**Researcher:** The target is a tRNA adenosine deaminase-associated protein from Actinomycetota.

Target sequence: MSVDFGLIAWHEDGRWDAAQILTTRDIGAVMDSLKAQQTNGGAIALIAIEDEFVIIARSLGGSMQMMISDVTYAIDYEVAADLVEVLDLEFPEEDDESQPGGDLDLLNDLGVSEMELLSILDDTELYPDEQLEAIANRLGFGEQFNQVIESN

Starting minibinder: SSIRLEADRILIDGVALAARMGAPGLRPDELKRFLAAFARRFRRQLRAEYGRPADVKARDLSVSVAEQPDGRYDLLIDYNPRKISAAAILARL

In silico complex, binder last:
């Protein structure tokens, strides 16, 4: 049984807080949730779709950046197809190789380079939600991430 | 049989698989695309069925399309036999 995981984190007054996102398959709702945080430090959504792939989105200063860990999921997942369209990416063909897409440097200014982000997302020893936990740890809100998991 | 078992892998003849699934007579490019689509969906099916309960991670199971030296295409399944058996995989075919 494969279950989605979704979390939004925001930085306010020098601290991170986090809450669960339940609408993981609706990109519009994810974007709305990010905008609704209304924080000076912006907000980050970390989404794992089943045990298959990751979506990360970030809102900062009216700007929205988003990425998907593997664009070829657009062939089979509506949420991934919607994201590919929103990012104006080329739609994958059936025999394309796995590859990330979108704003891959979206966490760079927070100390997680594109190279480091992709290294975590390429770790086949980790389920997607475990990859997101590693990312949350690097960003400094790993404790808040774990509190969301334990409360839900 | 069109299914060949090697140590930690299963190879399935692409033409035979496509015919079994109702798509006989595909041209090579069509067959490759058919098998790629099948591979993605079958891997997802296997993970949904055997994933977390058996701790089957991405490294423990892959389904891909292999082009053989003679130009044939096989469906290639690489798996960790400590976590999932060939029988369990083939039962979902």
């Amino acid at each position: 049984m494969s279950v989605d995981f979704g979390l939004i984190a925001w930085h306010e007054d020098g601290r991170w807080d986090a809450a669960q996102i339940l609408t993981t398959r609706d990109i519009g709702a994810v974007m709305d949730s990010l905008k609704a945080q209304q924080t000076n430090g912006g907000a980050i959504a970390l989404i794992a779709i089943e045990d298959e792939f990751v979506i990360i989105a970030r809102s900062l200063g009216g700007s929205m950046q988003m990425m998907i860990s593997d664009v070829t999921y657009a062939i089979d997942y509506e949420v991934a197809a919607d994201l590919v369209e929103v990012l104006d990416l080329e739609f994958p063909e059936e025999d394309d190789e796995s590859q990330p897409g979108g704003d891959l440097d979206l966490l760079n200014d927070l100390g997680v380079s594109e190279m480091e982000l992709l290294s975590i997302l390429d770790d086949t020893e980790l389920y997607p939600d475990e990859q997101l936990e590693a990312i949350a740890n690097r960003l400094g809100f790993g404790e808040q991430f774990n509190q969301v998991i334990e409360s839900n | 049989s069109s299914i060949r078992l090697e140590a930690d892998r299963i190879l399935i003849d692409g033409v035979a698989l496509a015919a079994r699934m109702g798509a006989p007579g595909l041209r090579p490019d069509e067959l490759k695309r058919f098998l790629a689509a099948f591979a993605r969906r079958f891997r997802r099916q296997l993970r949904a069925e055997y994933g977390r309960p058996a701790d089957v991670k991405a490294r423990d199971l892959s389904v891909s399309v292999a082009e053989q030296p003679d130009g044939r295409y096989d469906l290639l399944i690489d798996y960790n036999p400590r976590k999932i058996s060939a029988a369990a995989i083939l039962a979902r075919l």

**Modeller:** All structures and binding effects here come from computation rather than measurement.

**Researcher:** What does aspartate 55 to isoleucine do, in a binder loop?

**Modeller:** It is predicted to destabilize the complex greatly. Asp55 hydrogen-bonds to target Tyr127, which an isoleucine side chain cannot do, and the variant has no reliable placement on the target.

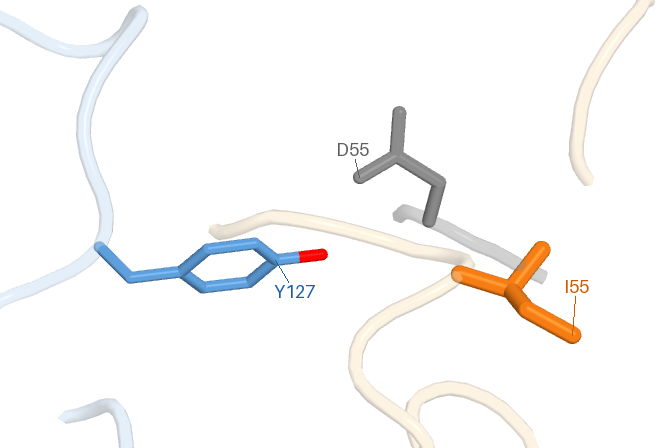
Aspartate 55 to isoleucine, overlaid on the earlier pose, with the old side chain gray, the new one orange and target Tyr127 blue. The close-ups each come from a single predicted structure, whose polar contacts are dashed; only those that persist from model to model count as bonds in the text.

**Researcher:** And arginine 44 to aspartate in helix 2, with lysine 57 to phenylalanine in the loop?

**Modeller:** The modelled interface deteriorates sharply, leaving the new contacts uncertain. Originally, Arg44 rests against target Tyr77, and Lys57 against target Glu125 and Tyr127. A more negative binder probably suits this acidic surface poorly.

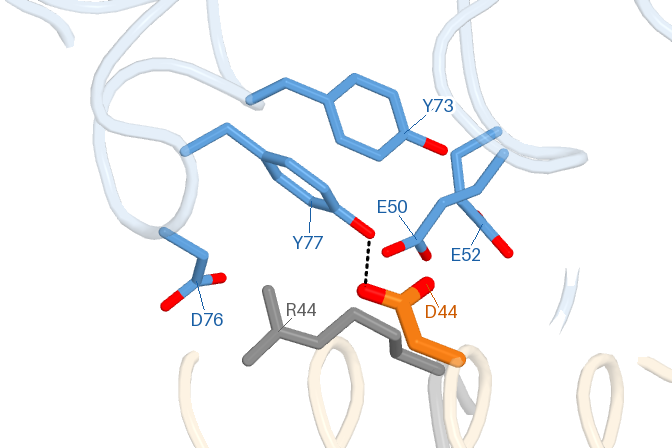
Arginine 44 to aspartate, with target Glu52, Asp76 and Tyr77.

**Researcher:** What about lysine 32 to arginine with aspartate 55 to tyrosine?

**Modeller:** The pair is predicted to be deleterious. In helix 2, Arg32 turns a glancing contact with target Asp95 into a salt bridge. Position 55 lets go of target Tyr127, which bonds to the binder backbone at Gly51 and Val56 instead. These gains apparently fail to compensate.

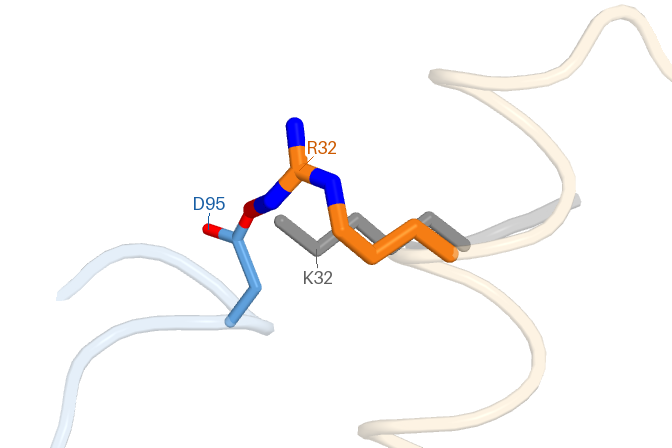
Lysine 32 to arginine, with target Asp95.

**Researcher:** Arginine 43 to phenylalanine, with alanine 58 to proline?

**Modeller:** Strong destabilization is predicted, with no dependable binding arrangement. Phenylalanine cannot reproduce Arg43's salt bridge to target Glu52 or its hydrogen bond to target Tyr73. The loop's Ala58 lies against target Thr124, but this step cannot separate the two effects.

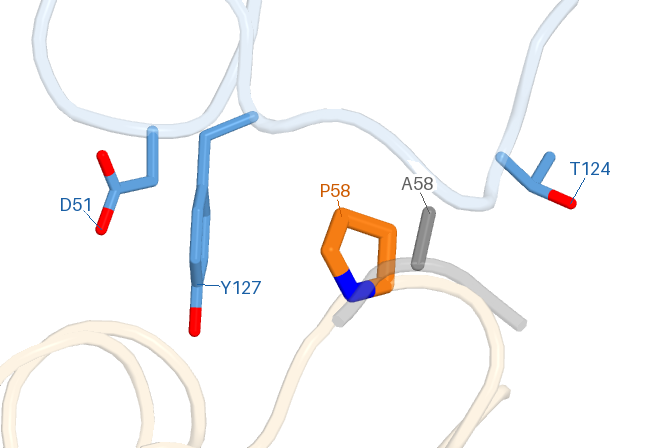
Alanine 58 to proline, overlaid on the earlier pose, with target Thr124 and Tyr127.

**Researcher:** How does arginine 59 to threonine fare?

**Modeller:** It is predicted to be neutral, so the start remains the running best. This loop position still touches target Thr124 and Glu125, but loses its backbone hydrogen bond to the former and salt bridge to the latter. New packing between binder Arg47 and target Glu52 may offset that.

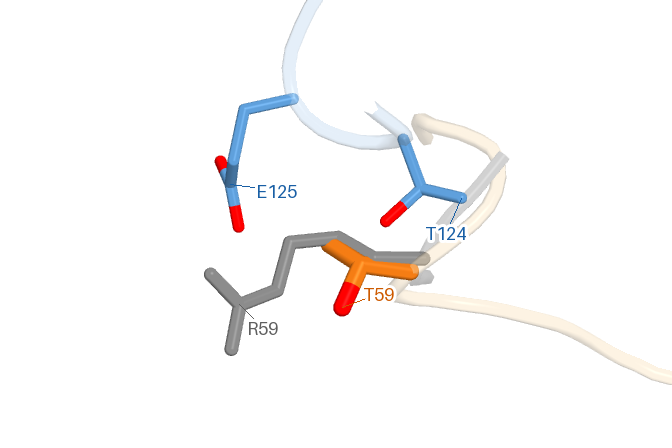
Arginine 59 to threonine, with target Thr124 and Glu125.

**Researcher:** Arginine 52 to lysine, together with arginine 59 to histidine?

**Modeller:** The modelled interface deteriorates severely, and the binder's placement becomes unclear. From helix 2, Arg52 bridges target Asp51 and Asp129 while lying against Tyr127. Lysine keeps the charge but may miss arginine's broad, branched tip, though His59 could also contribute.

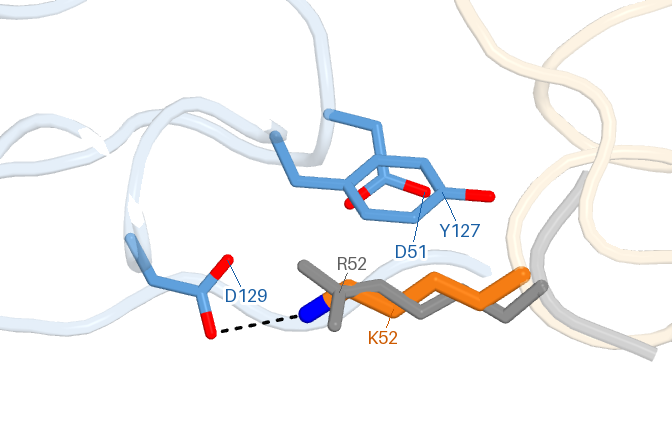
Arginine 52 to lysine, with target Asp51, Tyr127 and Asp129.

**Researcher:** What about arginine 40 to histidine alone?

**Modeller:** It is predicted to be highly deleterious. Arg40 reaches from helix 2 to form salt bridges with target Asp76 and Glu94, bond to the Glu94 backbone and touch Ile75. Histidine, shorter and mostly uncharged, probably cannot span that site, and no trustworthy complex emerges.

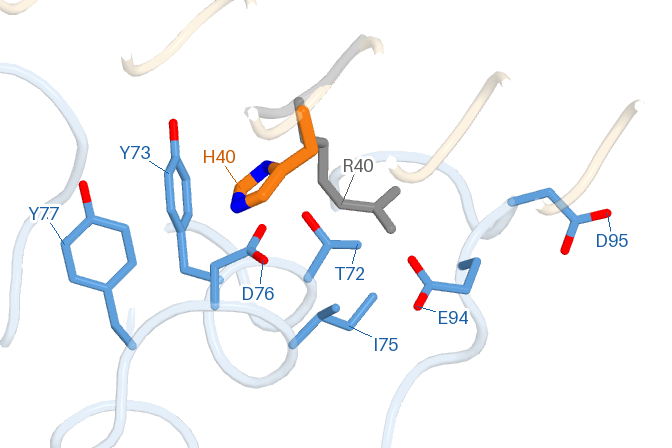
Arginine 40 to histidine, overlaid on the earlier pose, with target Ile75, Asp76 and Glu94.

**Researcher:** And aspartate 55 to glycine?

**Modeller:** This is predicted to destabilize the complex greatly, leaving its geometry unresolved. Glycine removes the side chain that bonds to target Tyr127 and may loosen the loop in this sequence.

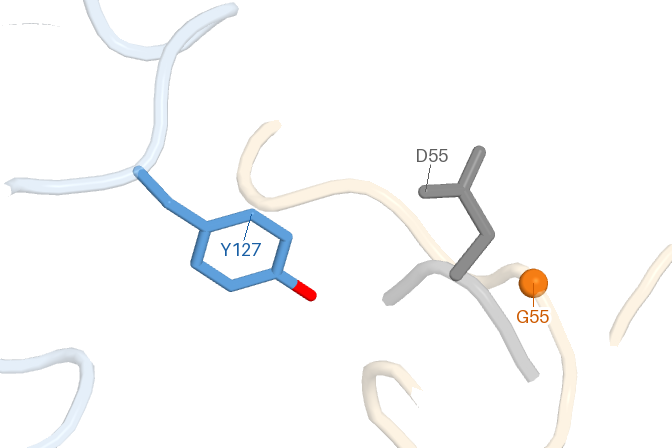
Aspartate 55 to glycine, with target Tyr127.

**Researcher:** Arginine 52 to phenylalanine, with alanine 58 to leucine?

**Modeller:** The prediction is strongly deleterious, without a settled pose. Phenylalanine offers no charge for target Asp51 and Asp129, and leucine might crowd target Thr124 where alanine fits. Either could be responsible.

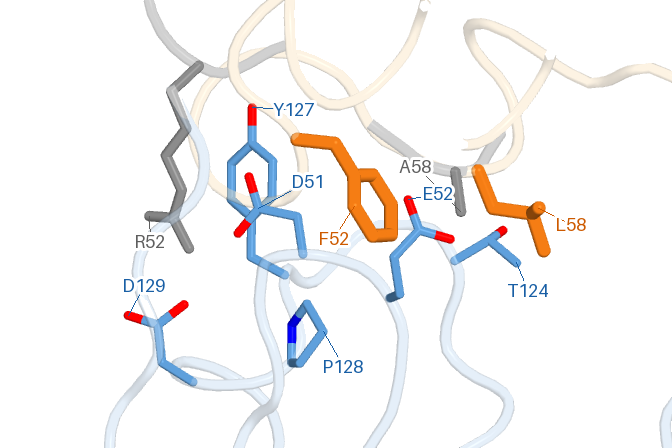
Arginine 52 to phenylalanine and alanine 58 to leucine, overlaid on the earlier pose, with target Asp51, Thr124 and Asp129.

**Researcher:** What does arginine 59 to glycine do?

**Modeller:** The modelled interface improves, making this the running best. Gly59 gives up side-chain packing and the salt bridge to target Glu125, yet keeps the backbone hydrogen bond to target Thr124 that threonine loses. Backbone placement seems to matter more here than charge.

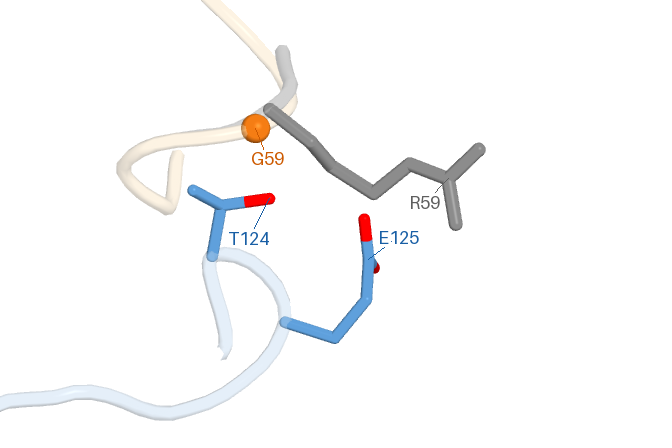
Arginine 59 to glycine, with target Thr124 and Glu125.

**Researcher:** With Gly59 carried forward, what about arginine 40 to lysine and valine 56 to isoleucine?

**Modeller:** Together they are predicted to destabilize the complex severely. Lys40 trades arginine's whole network for a hydrogen bond to target Thr72, and binder Arg52 loses its packing against target Asp51. Ile56 gains a backbone bond to target Tyr127. Charge alone appears insufficient at position 40.

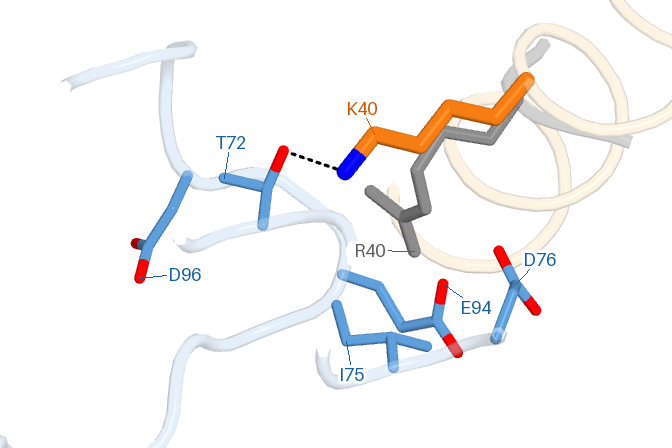
Arginine 40 to lysine, with target Thr72, Asp76 and Glu94.

**Researcher:** Arginine 47 to tyrosine, aspartate 55 to isoleucine and glycine 59 to leucine?

**Modeller:** The modelled interface deteriorates greatly, and the new contacts cannot be trusted. In the running best, Arg47 on helix 2 pairs with target Glu52 and bonds to the target's Asp51 backbone. Losing that charge plausibly hurts, but both loop mutations also alter hydrogen-bonding positions.

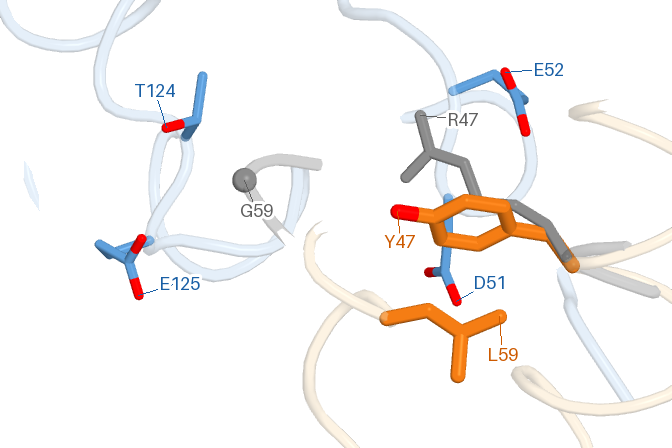
Arginine 47 to tyrosine and glycine 59 to leucine, overlaid on the earlier pose, with target Asp51, Glu52 and Thr124.

**Researcher:** How about lysine 57 to arginine?

**Modeller:** It is predicted to be neutral and is not kept. Arginine preserves the contacts with target Glu125 and Tyr127 and adds a salt bridge to Glu130. Meanwhile, Tyr127 switches its hydrogen bond from binder Asp55 to the Gly51 backbone, so gains and losses may cancel.

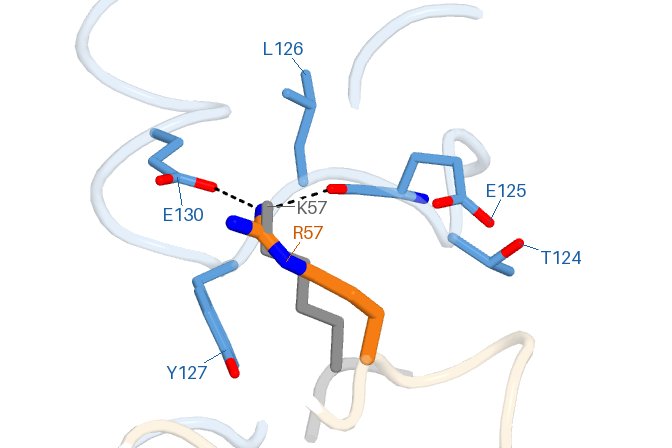
Lysine 57 to arginine, with target Glu125, Tyr127 and Glu130.

**Researcher:** Arginine 43 to histidine, with lysine 57 to isoleucine?

**Modeller:** A large destabilization is predicted. His43 loses hold of target Glu52 and Tyr73, Ile57 only grazes target Glu125 and Tyr127, and binder Asp55 loses its hydrogen bond. Both mutations remove reach and positive charge, which likely explains the decline.

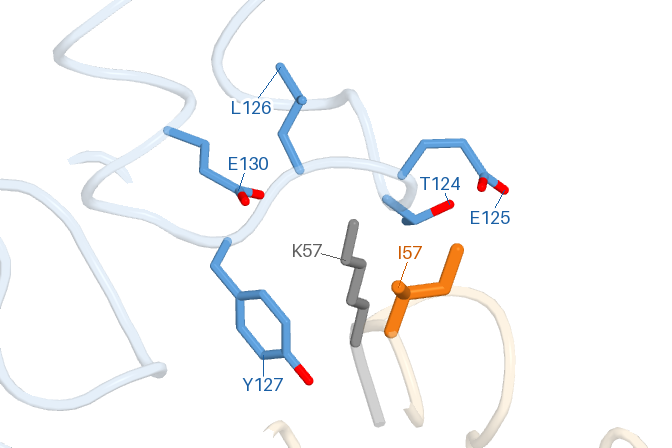
Lysine 57 to isoleucine, with target Glu125 and Tyr127.

**Researcher:** And leucine 5 to valine, with aspartate 55 to glycine?

**Modeller:** This step is predicted to be beneficial, and both mutations join the running best. Position 5, in strand 1, has no lasting target contact either way, while Gly55 merely brushes target Tyr127. The contacts do not explain the gain. Since Gly55 is deleterious in the starting design, its effect seems to depend on Gly59, Val5 or both.

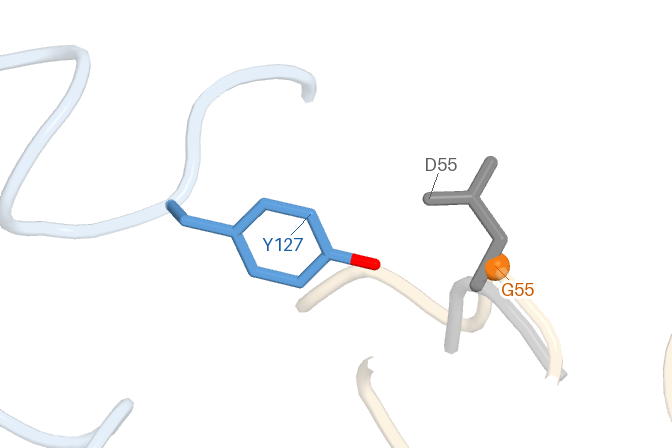
Aspartate 55 to glycine, with target Tyr127.

**Researcher:** Valine 56 to isoleucine, with lysine 57 to glutamate?

**Modeller:** The modelled interface deteriorates sharply. Position 56 keeps its backbone bond to target Tyr127, but Glu57 loses target Glu125, and binder Ala58 stops packing against target Thr124. Repulsion from this acidic stretch probably outweighs some new packing along helix 2.

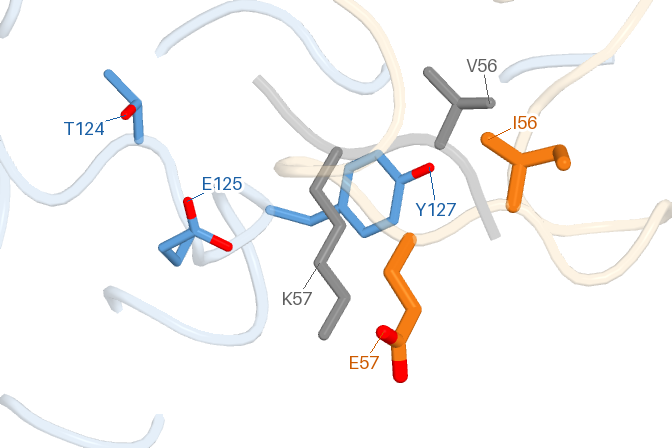
Lysine 57 to glutamate and valine 56 to isoleucine, with target Thr124, Glu125 and Tyr127.

**Researcher:** What about alanine 58 to proline, serine 62 to threonine and tyrosine 79 to phenylalanine?

**Modeller:** They are predicted to stabilize the complex and are all carried forward. Pro58 loses alanine's backbone bond to target Thr124 but extends its packing to Leu126 and Tyr127. Binder Lys57 exchanges its bond to the target's Glu125 backbone for a salt bridge with Glu130. Strand positions 62 and 79 make no persistent target contact, so proline is a plausible but unproven cause. Its earlier poor showing may reflect Phe43 or the different loop sequence.

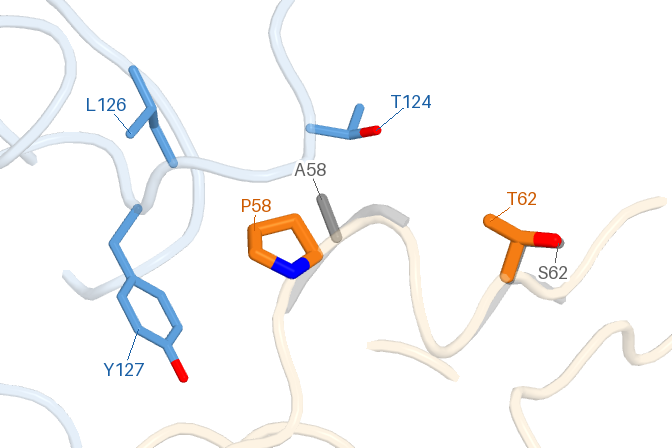
Alanine 58 to proline and serine 62 to threonine, with target Thr124, Leu126 and Tyr127.

**Researcher:** Arginine 41 to proline, arginine 44 to glutamate and arginine 52 to alanine?

**Modeller:** That combination is predicted to be highly deleterious. Pro41 loses the salt bridge to target Asp76 and may distort helix 2. Glu44 still holds target Tyr77 but brings negative charge near Glu52 and Asp76. Ala52 forfeits the bridges to target Asp51 and Asp129, and binder Lys57 also disengages.

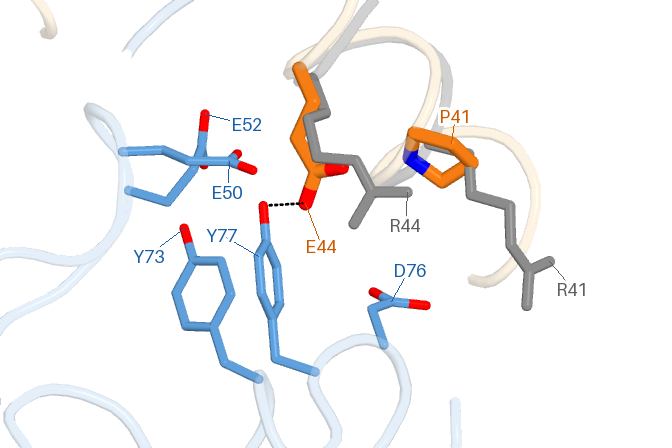
Arginine 44 to glutamate and arginine 41 to proline, with target Glu52, Asp76 and Tyr77.

**Researcher:** Which design comes out best overall?

**Modeller:** The one carrying Val5, Gly55, Pro58, Gly59, Thr62 and Phe79, whose modelled interface is confident and far better than the start's.

Final sequence: SSIRVEADRILIDGVALAARMGAPGLRPDELKRFLAAFARRFRRQLRAEYGRPAGVKPGDLTVSVAEQPDGRYDLLIDFNPRKISAAAILARL

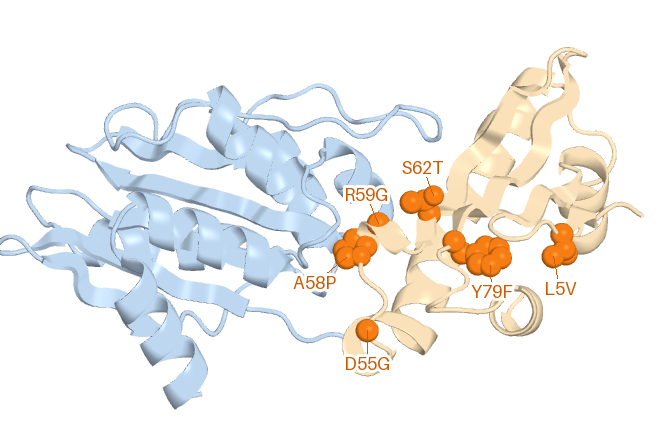
The final complex, with the target pale blue, the binder pale orange and side chains that differ from the start as orange spheres.

**Researcher:** What does this target want from a binder?

**Modeller:** The predictions favor arginines along helix 2, facing the target's acidic residues. Binder Arg40 pairs with target Asp76 and Glu94, Arg41 with target Asp76, Arg43 and Arg47 with target Glu52, and Arg52 with target Asp51 and Asp129. Binder Arg44 lies against target Tyr77. The evidence is clearest for Arg40, since the others change only in combinations.

Against the target's loop from Thr124 to Tyr127, they favor backbone hydrogen bonds from binder Val56 and Gly59, lysine or arginine at 57, and compact packing at 58, as proline provides in the best design. Glycine at 55 is favored only alongside other mutations.

They disfavor variants with acidic residues at binder positions 44 or 57, bulky ones at 55, or shorter or aromatic replacements for the helix's contacting arginines, even when lysine preserves the charge.